Biochemist: The target, a DUF3850 domain-containing protein, has a single tryptophan, on a strand at the site this nanobody covers. Here are the sequences, each numbered straight through without an antibody numbering scheme.

Target: MTIEQLNYLLRKELYAIKNHKDNIDRIKKEYFDSNYGLKEGDKIRILHEAGDEMIGFLKKVEVCEDGDLYLTIQKQNEKGDRGRGIWNMYLSSKSIKIEKCV

Starting nanobody: QVQLVETGGGLVQAGGSLRLSCAASGRRSDGLDMAWFRQAPGTEREFVALITNYQSTKYADSVKGRFVISRDNDKNMAYLQMNSLKSEDTAIYYCGAMRGYDLSTYRKVEAYDYWGQGTQVTVSS

Structural biologist: That tryptophan is the target's W87, beside the binder's CDR2. Every structure and outcome here is a computed prediction, with nothing measured at the bench. Each round mutates the template, meaning the best binder so far.

Biochemist: Round one is N53I/R99W. Is predicted binding increased, decreased or unchanged?

Structural biologist: Greatly decreased, with no reliable pose. In the template, CDR2's N53 hydrogen-bonds to the backbone of target N88, and CDR3's R99 forms salt bridges with target D66 and D68. Isoleucine lacks the polar group and tryptophan the charge, so either could be responsible.

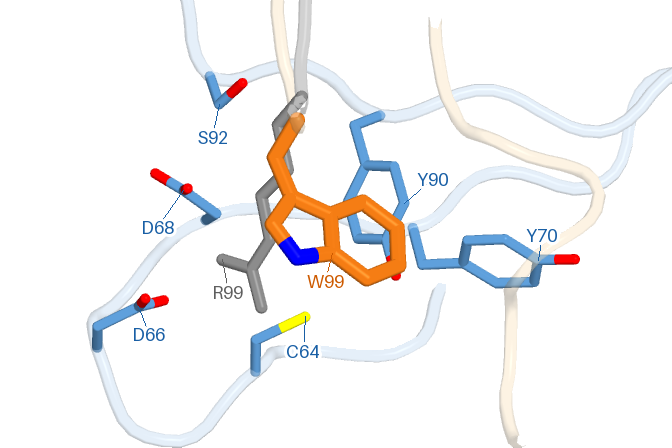
R99W overlaid on the template's pose near target D66, D68 and Y90, with the old side chain gray, the new one orange and target residues blue. Each close-up shows one of several predicted models, with close polar atoms joined by dashes; a bond that most other predictions lack is treated as absent in the text.

Biochemist: Would Y54D/L103H lose its grip?

Structural biologist: Yes, the modelled grip loosens drastically, and the binder can't be placed with confidence. Y54 in CDR2 lies against target H48, D52 and W87, and L103 in CDR3 against target E49 and A50. Aspartate removes a ring and brings like charge toward D52, a plausible cost, though histidine may also fit poorly.

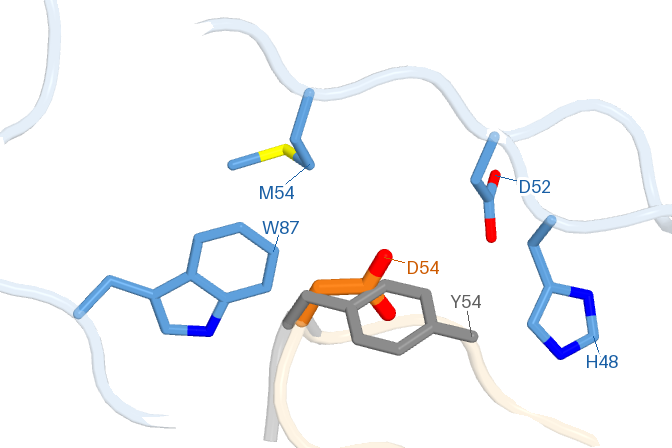
Y54D overlaid on the template's pose, with target H48, D52 and W87.

Biochemist: Would you expect R99K/D102F to destabilise the complex?

Structural biologist: Yes, it is likely severely destabilised, and no dependable pose emerges. Lysine keeps R99's charge but lacks its broad guanidinium, which may matter for bridging both target aspartates. Phenylalanine, also in CDR3, can't make D102's hydrogen bond to target S95.

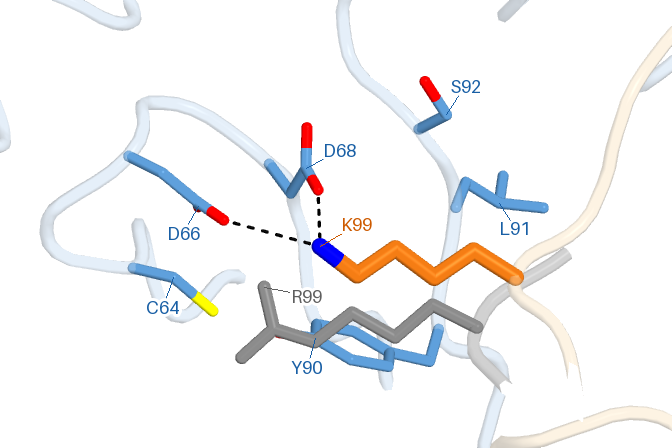
R99K beside target D66, D68 and Y90.

Biochemist: Is R27N/R28W expected to keep, gain or lose binding?

Structural biologist: It is likely to lose a great deal, and its placement is uncertain. Both CDR1 arginines form salt bridges with target E62, and R28 also rests on target Y70 and Y90. Neutralising both presumably leaves that glutamate without a partner.

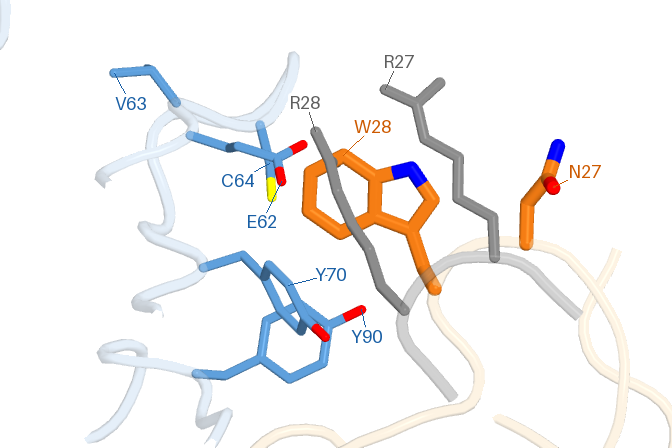
R27N/R28W overlaid on the template's pose, with target E62, Y70 and Y90.

Biochemist: What happens if we go with S56R/Y101H?

Structural biologist: Predicted binding gets weaker. In CDR2, R56 turns serine's hydrogen bond with target D52 into a salt bridge. But CDR3's Y101 packs against target H48 and makes a backbone hydrogen bond to target S93, whereas histidine only grazes the surface. R99 also slips off target S92. I suspect the smaller ring, though the pair isn't separated.

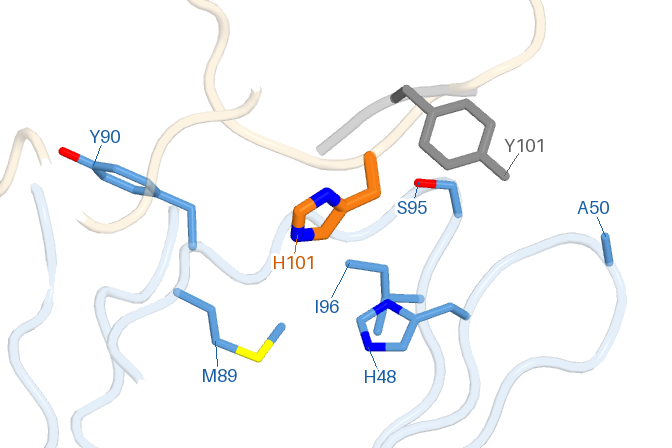
Y101H near target H48, A50 and S95.

Biochemist: If we swap in Y101F/L103V, does the binder hold on any differently?

Structural biologist: Yes, its predicted hold weakens. F101 still meets target H48 and adds A50, while its backbone bond moves from target S93 to S95. The shorter V103 keeps target E49 but loses A50, and R99 again leaves target S92. CDR3 may simply sit less snugly.

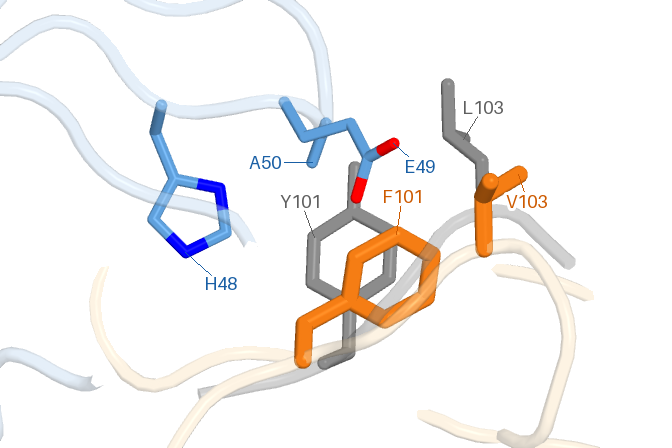
Y101F/L103V with target H48, E49 and A50.

Biochemist: How would you classify the effect of D30N/N53R?

Structural biologist: Predicted binding is sharply decreased, with no trustworthy pose. CDR1's D30 hydrogen-bonds to target Y70 and N88, and N53 to the backbone of N88. Asparagine is close to aspartate in shape, so the long arginine crowding that strand is my tentative suspect.

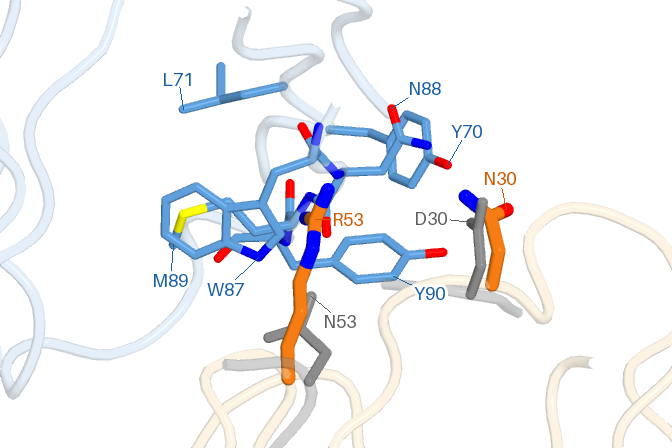
D30N/N53R overlaid on the template's pose, with target Y70, W87 and N88.

Biochemist: Would the G31K/Y54R variant lose hold of the target?

Structural biologist: Yes, its hold is expected to loosen greatly, and the pose is unresolved. CDR1's G31 just brushes target Y70, N88, M89 and Y90, perhaps leaving too little room for lysine. Arginine also removes the aromatic ring lying against target W87.

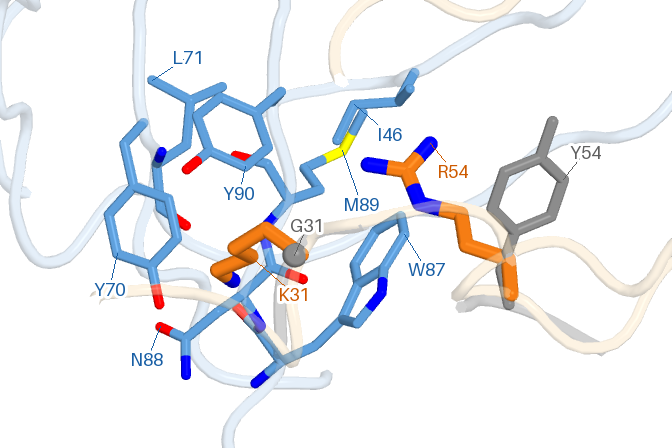
G31K/Y54R overlaid on the template's pose, with target Y70, W87, N88 and Y90.

Biochemist: Should Y54F/S56R destabilise the complex?

Structural biologist: No, it is likely strongly stabilised, and this becomes the template. F54 keeps target D52 and W87 and trades H48 for E53. R56 forms a salt bridge with target D52, lies against A50 and hydrogen-bonds to its backbone. Meanwhile R28 stops packing against target Y90, and D30 swaps its earlier hydrogen bonds for a backbone one to target Y70. A ring without the hydroxyl and a long cation seem to suit this acidic, aromatic patch, but S56R also appears in a weaker variant, so I credit only the pair.

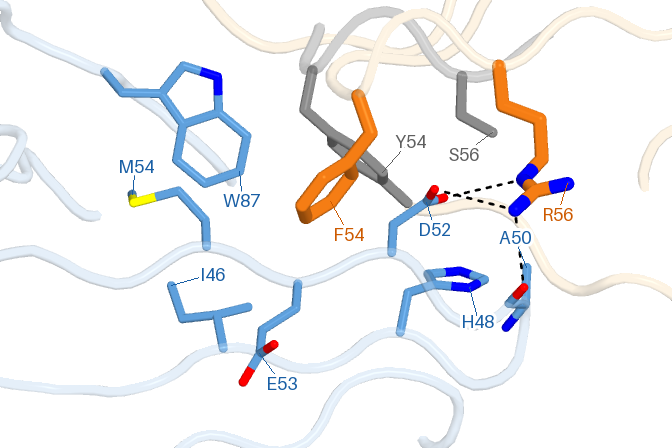
Y54F/S56R among target A50, D52, E53 and W87.

Biochemist: On that template, is D30S/Y101F expected to keep, gain or lose binding?

Structural biologist: Likely to lose binding. S30 preserves aspartate's contacts with target Y70 and N88. F101 stays against target H48 and adds A50, but its backbone bond moves from H48 to target S95. D102 loses its hydrogen bonds to target S93 and S95, and L103 its packing against target E49, which points toward a disturbed CDR3.

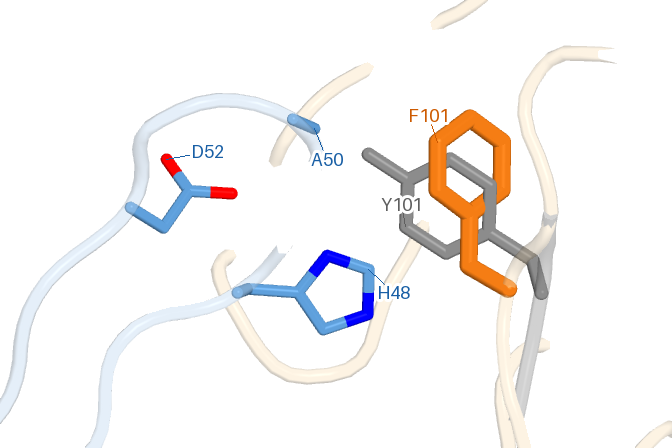
Y101F beside target H48, A50 and D52.

Biochemist: What does F54Y/Y101F do to binding?

Structural biologist: It gets much weaker in the prediction. The restored Y54 hydrogen-bonds to target H48 but leaves E53 and W87. F101 loses target H48, its backbone bonding to S93 and S95 instead, while D102 loses both serines. CDR1 regains its starting contacts, evidently without compensating. The larger drop than last round hints that phenylalanine suits position 54.

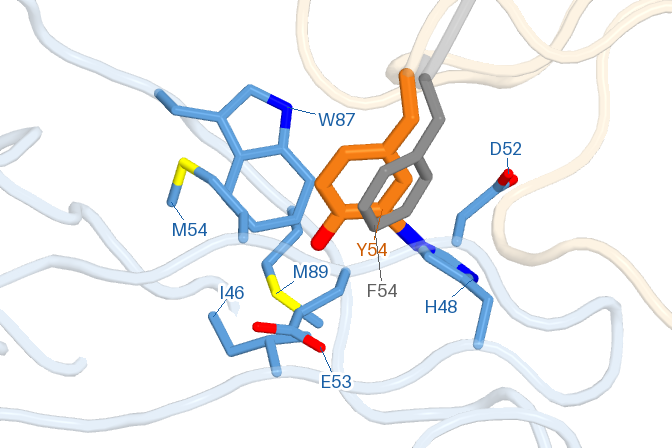
F54Y with target H48, D52, M54 and W87.

Biochemist: Does D30N/G31A change how the binder holds on?

Structural biologist: Yes, it is predicted to hold less well. N30 hydrogen-bonds to target Y70 and N88, replacing the backbone bond to Y70. A31 packs against target Y70, N88, M89 and Y90, where glycine makes only glancing contact, and R28 trades target C64 for Y90. These contacts don't explain the decline; glycine's flexibility or aspartate's charge may matter.

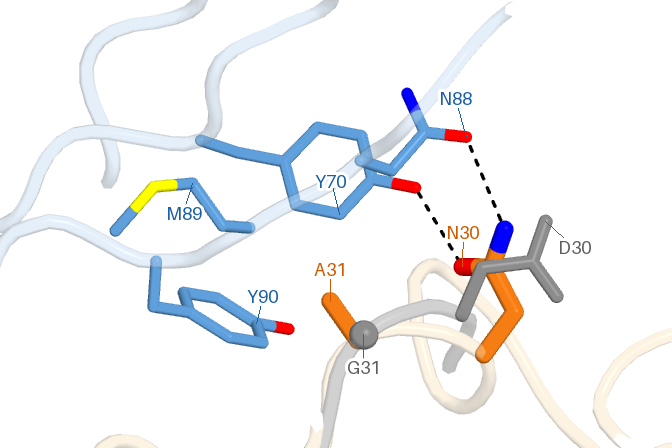
D30N/G31A against target Y70, N88, M89 and Y90.

Biochemist: With D30E/R99I, is binding increased, decreased or unchanged?

Structural biologist: Heavily decreased in the prediction, without a credible pose. Isoleucine can't replace R99's salt bridges to target D66 and D68, and the longer glutamate may fit poorly by target Y70 and N88. Every replacement of R99 so far accompanies a lost pose, though always with another mutation.

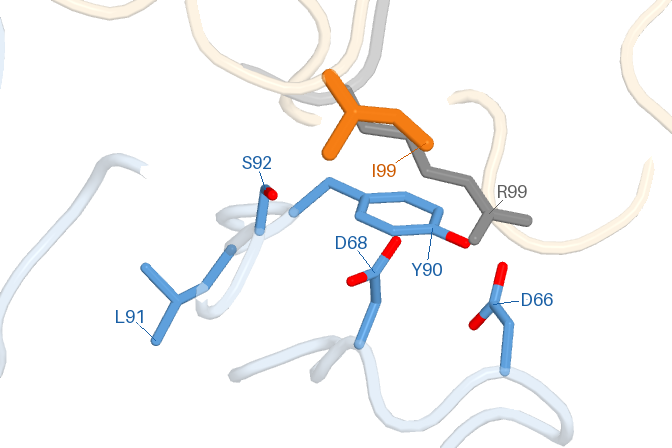
R99I near target D66, D68 and Y90.

Biochemist: Would S29Y/D102Y lose grip?

Structural biologist: Yes, the computed grip loosens a lot. Position 29 in CDR1 makes no stable contact either way. Y102 rests on target K94 and S95 but gives up aspartate's hydrogen bonds to S93 and S95. Elsewhere contacts reshuffle, with R56 no longer packing against target A50. Removing the like charge beside target E49 apparently isn't enough, and a ring may be too bulky here.

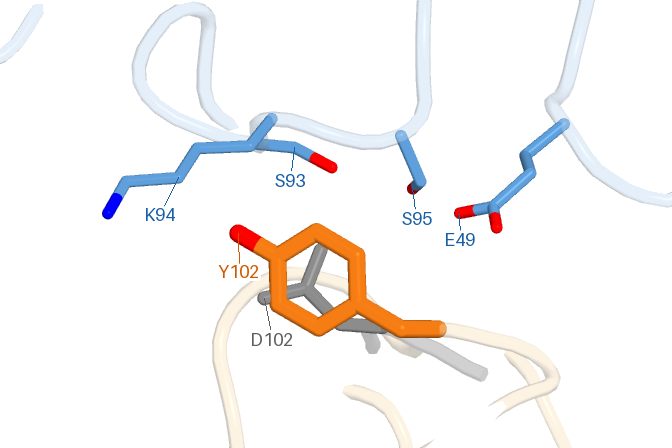
D102Y with target E49, S93, K94 and S95.

Biochemist: Would you expect K58Y/D102E to destabilise the complex?

Structural biologist: No, it is likely stabilised, and we carry both mutations forward. K58 in CDR2 has no stable contact, and Y58 only skims target A50. E102 packs against target S93 and S95 in place of aspartate's hydrogen bonds, and its charge no longer sits close to target E49. N53 gains a hydrogen bond to target W87. The extra methylene may ease repulsion, though Y58 could contribute too.

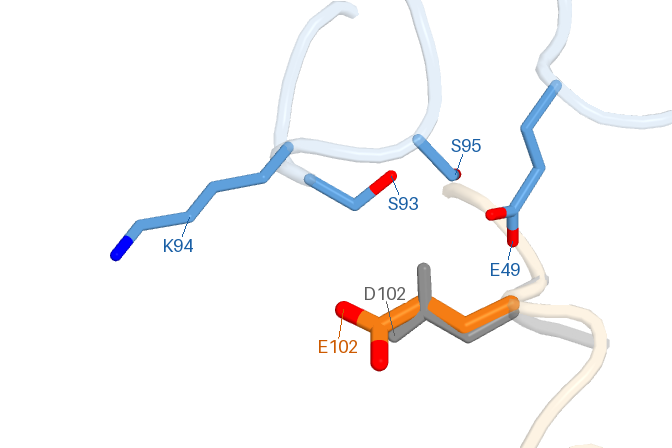
D102E with target E49, S93, K94 and S95.

Biochemist: Is Y101F/E102D expected to keep, gain or lose binding?

Structural biologist: Likely to lose binding. F101 keeps the backbone bond to target S95 but loses both the bond and the packing with H48. D102 stops packing against the serines and brings its charge back near target E49. N53 loses its bond to target W87, and a new salt bridge from R28 to target E65 apparently doesn't make up for it.

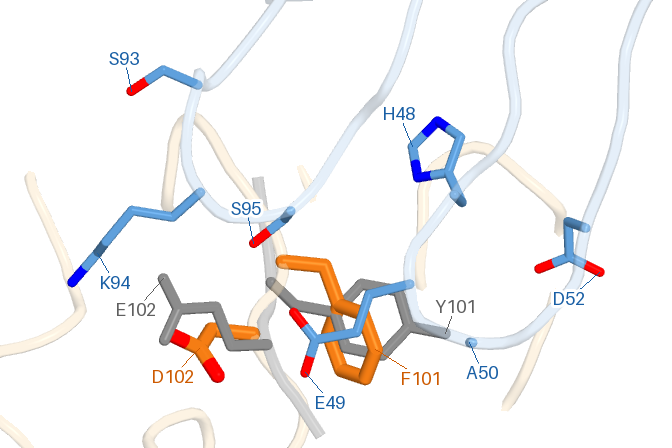
Y101F/E102D near target H48, E49, S93 and S95.

Biochemist: Which design comes out best overall?

Structural biologist: The one carrying Y54F/S56R/K58Y/D102E. It has a confidently modelled interface and is predicted to bind far better than the start.

Final nanobody: QVQLVETGGGLVQAGGSLRLSCAASGRRSDGLDMAWFRQAPGTEREFVALITNFQRTYYADSVKGRFVISRDNDKNMAYLQMNSLKSEDTAIYYCGAMRGYELSTYRKVEAYDYWGQGTQVTVSS

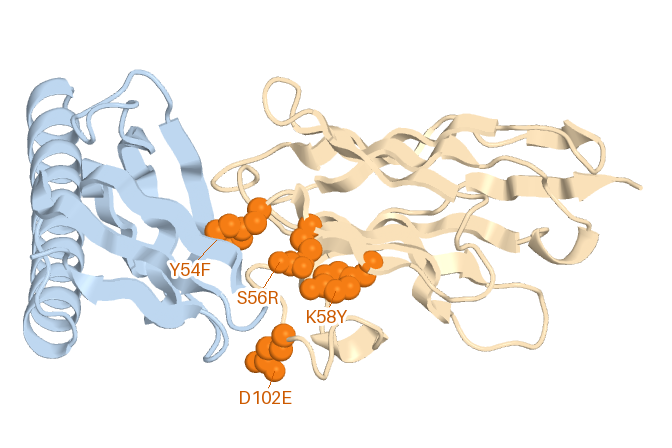
The final complex, with the target pale blue, the binder pale orange and side chains that differ from the start as orange spheres.

Biochemist: So what does this target want from a binder?

Structural biologist: The predictions favor arginines facing its acids: R27 and R28 at target E62, R56 at target D52, and R99 between target D66 and D68. They favor phenylalanine at 54 against target W87, a small polar N53 by target W87 and N88, and D30, G31 and L32 along target Y70, N88 and Y90. In CDR3, they favor Y101 against target H48, glutamate at 102 along the target serines, and L103 over target E49 and A50. Every variant replacing Y101 fares worse, even with phenylalanine, although no hydroxyl contact explains why.

They disfavor removing those arginines, charge at 54, added bulk at 31 or 53, and aromatic rings at 102. Because every round changes a pair of residues, each single-position preference remains an inference.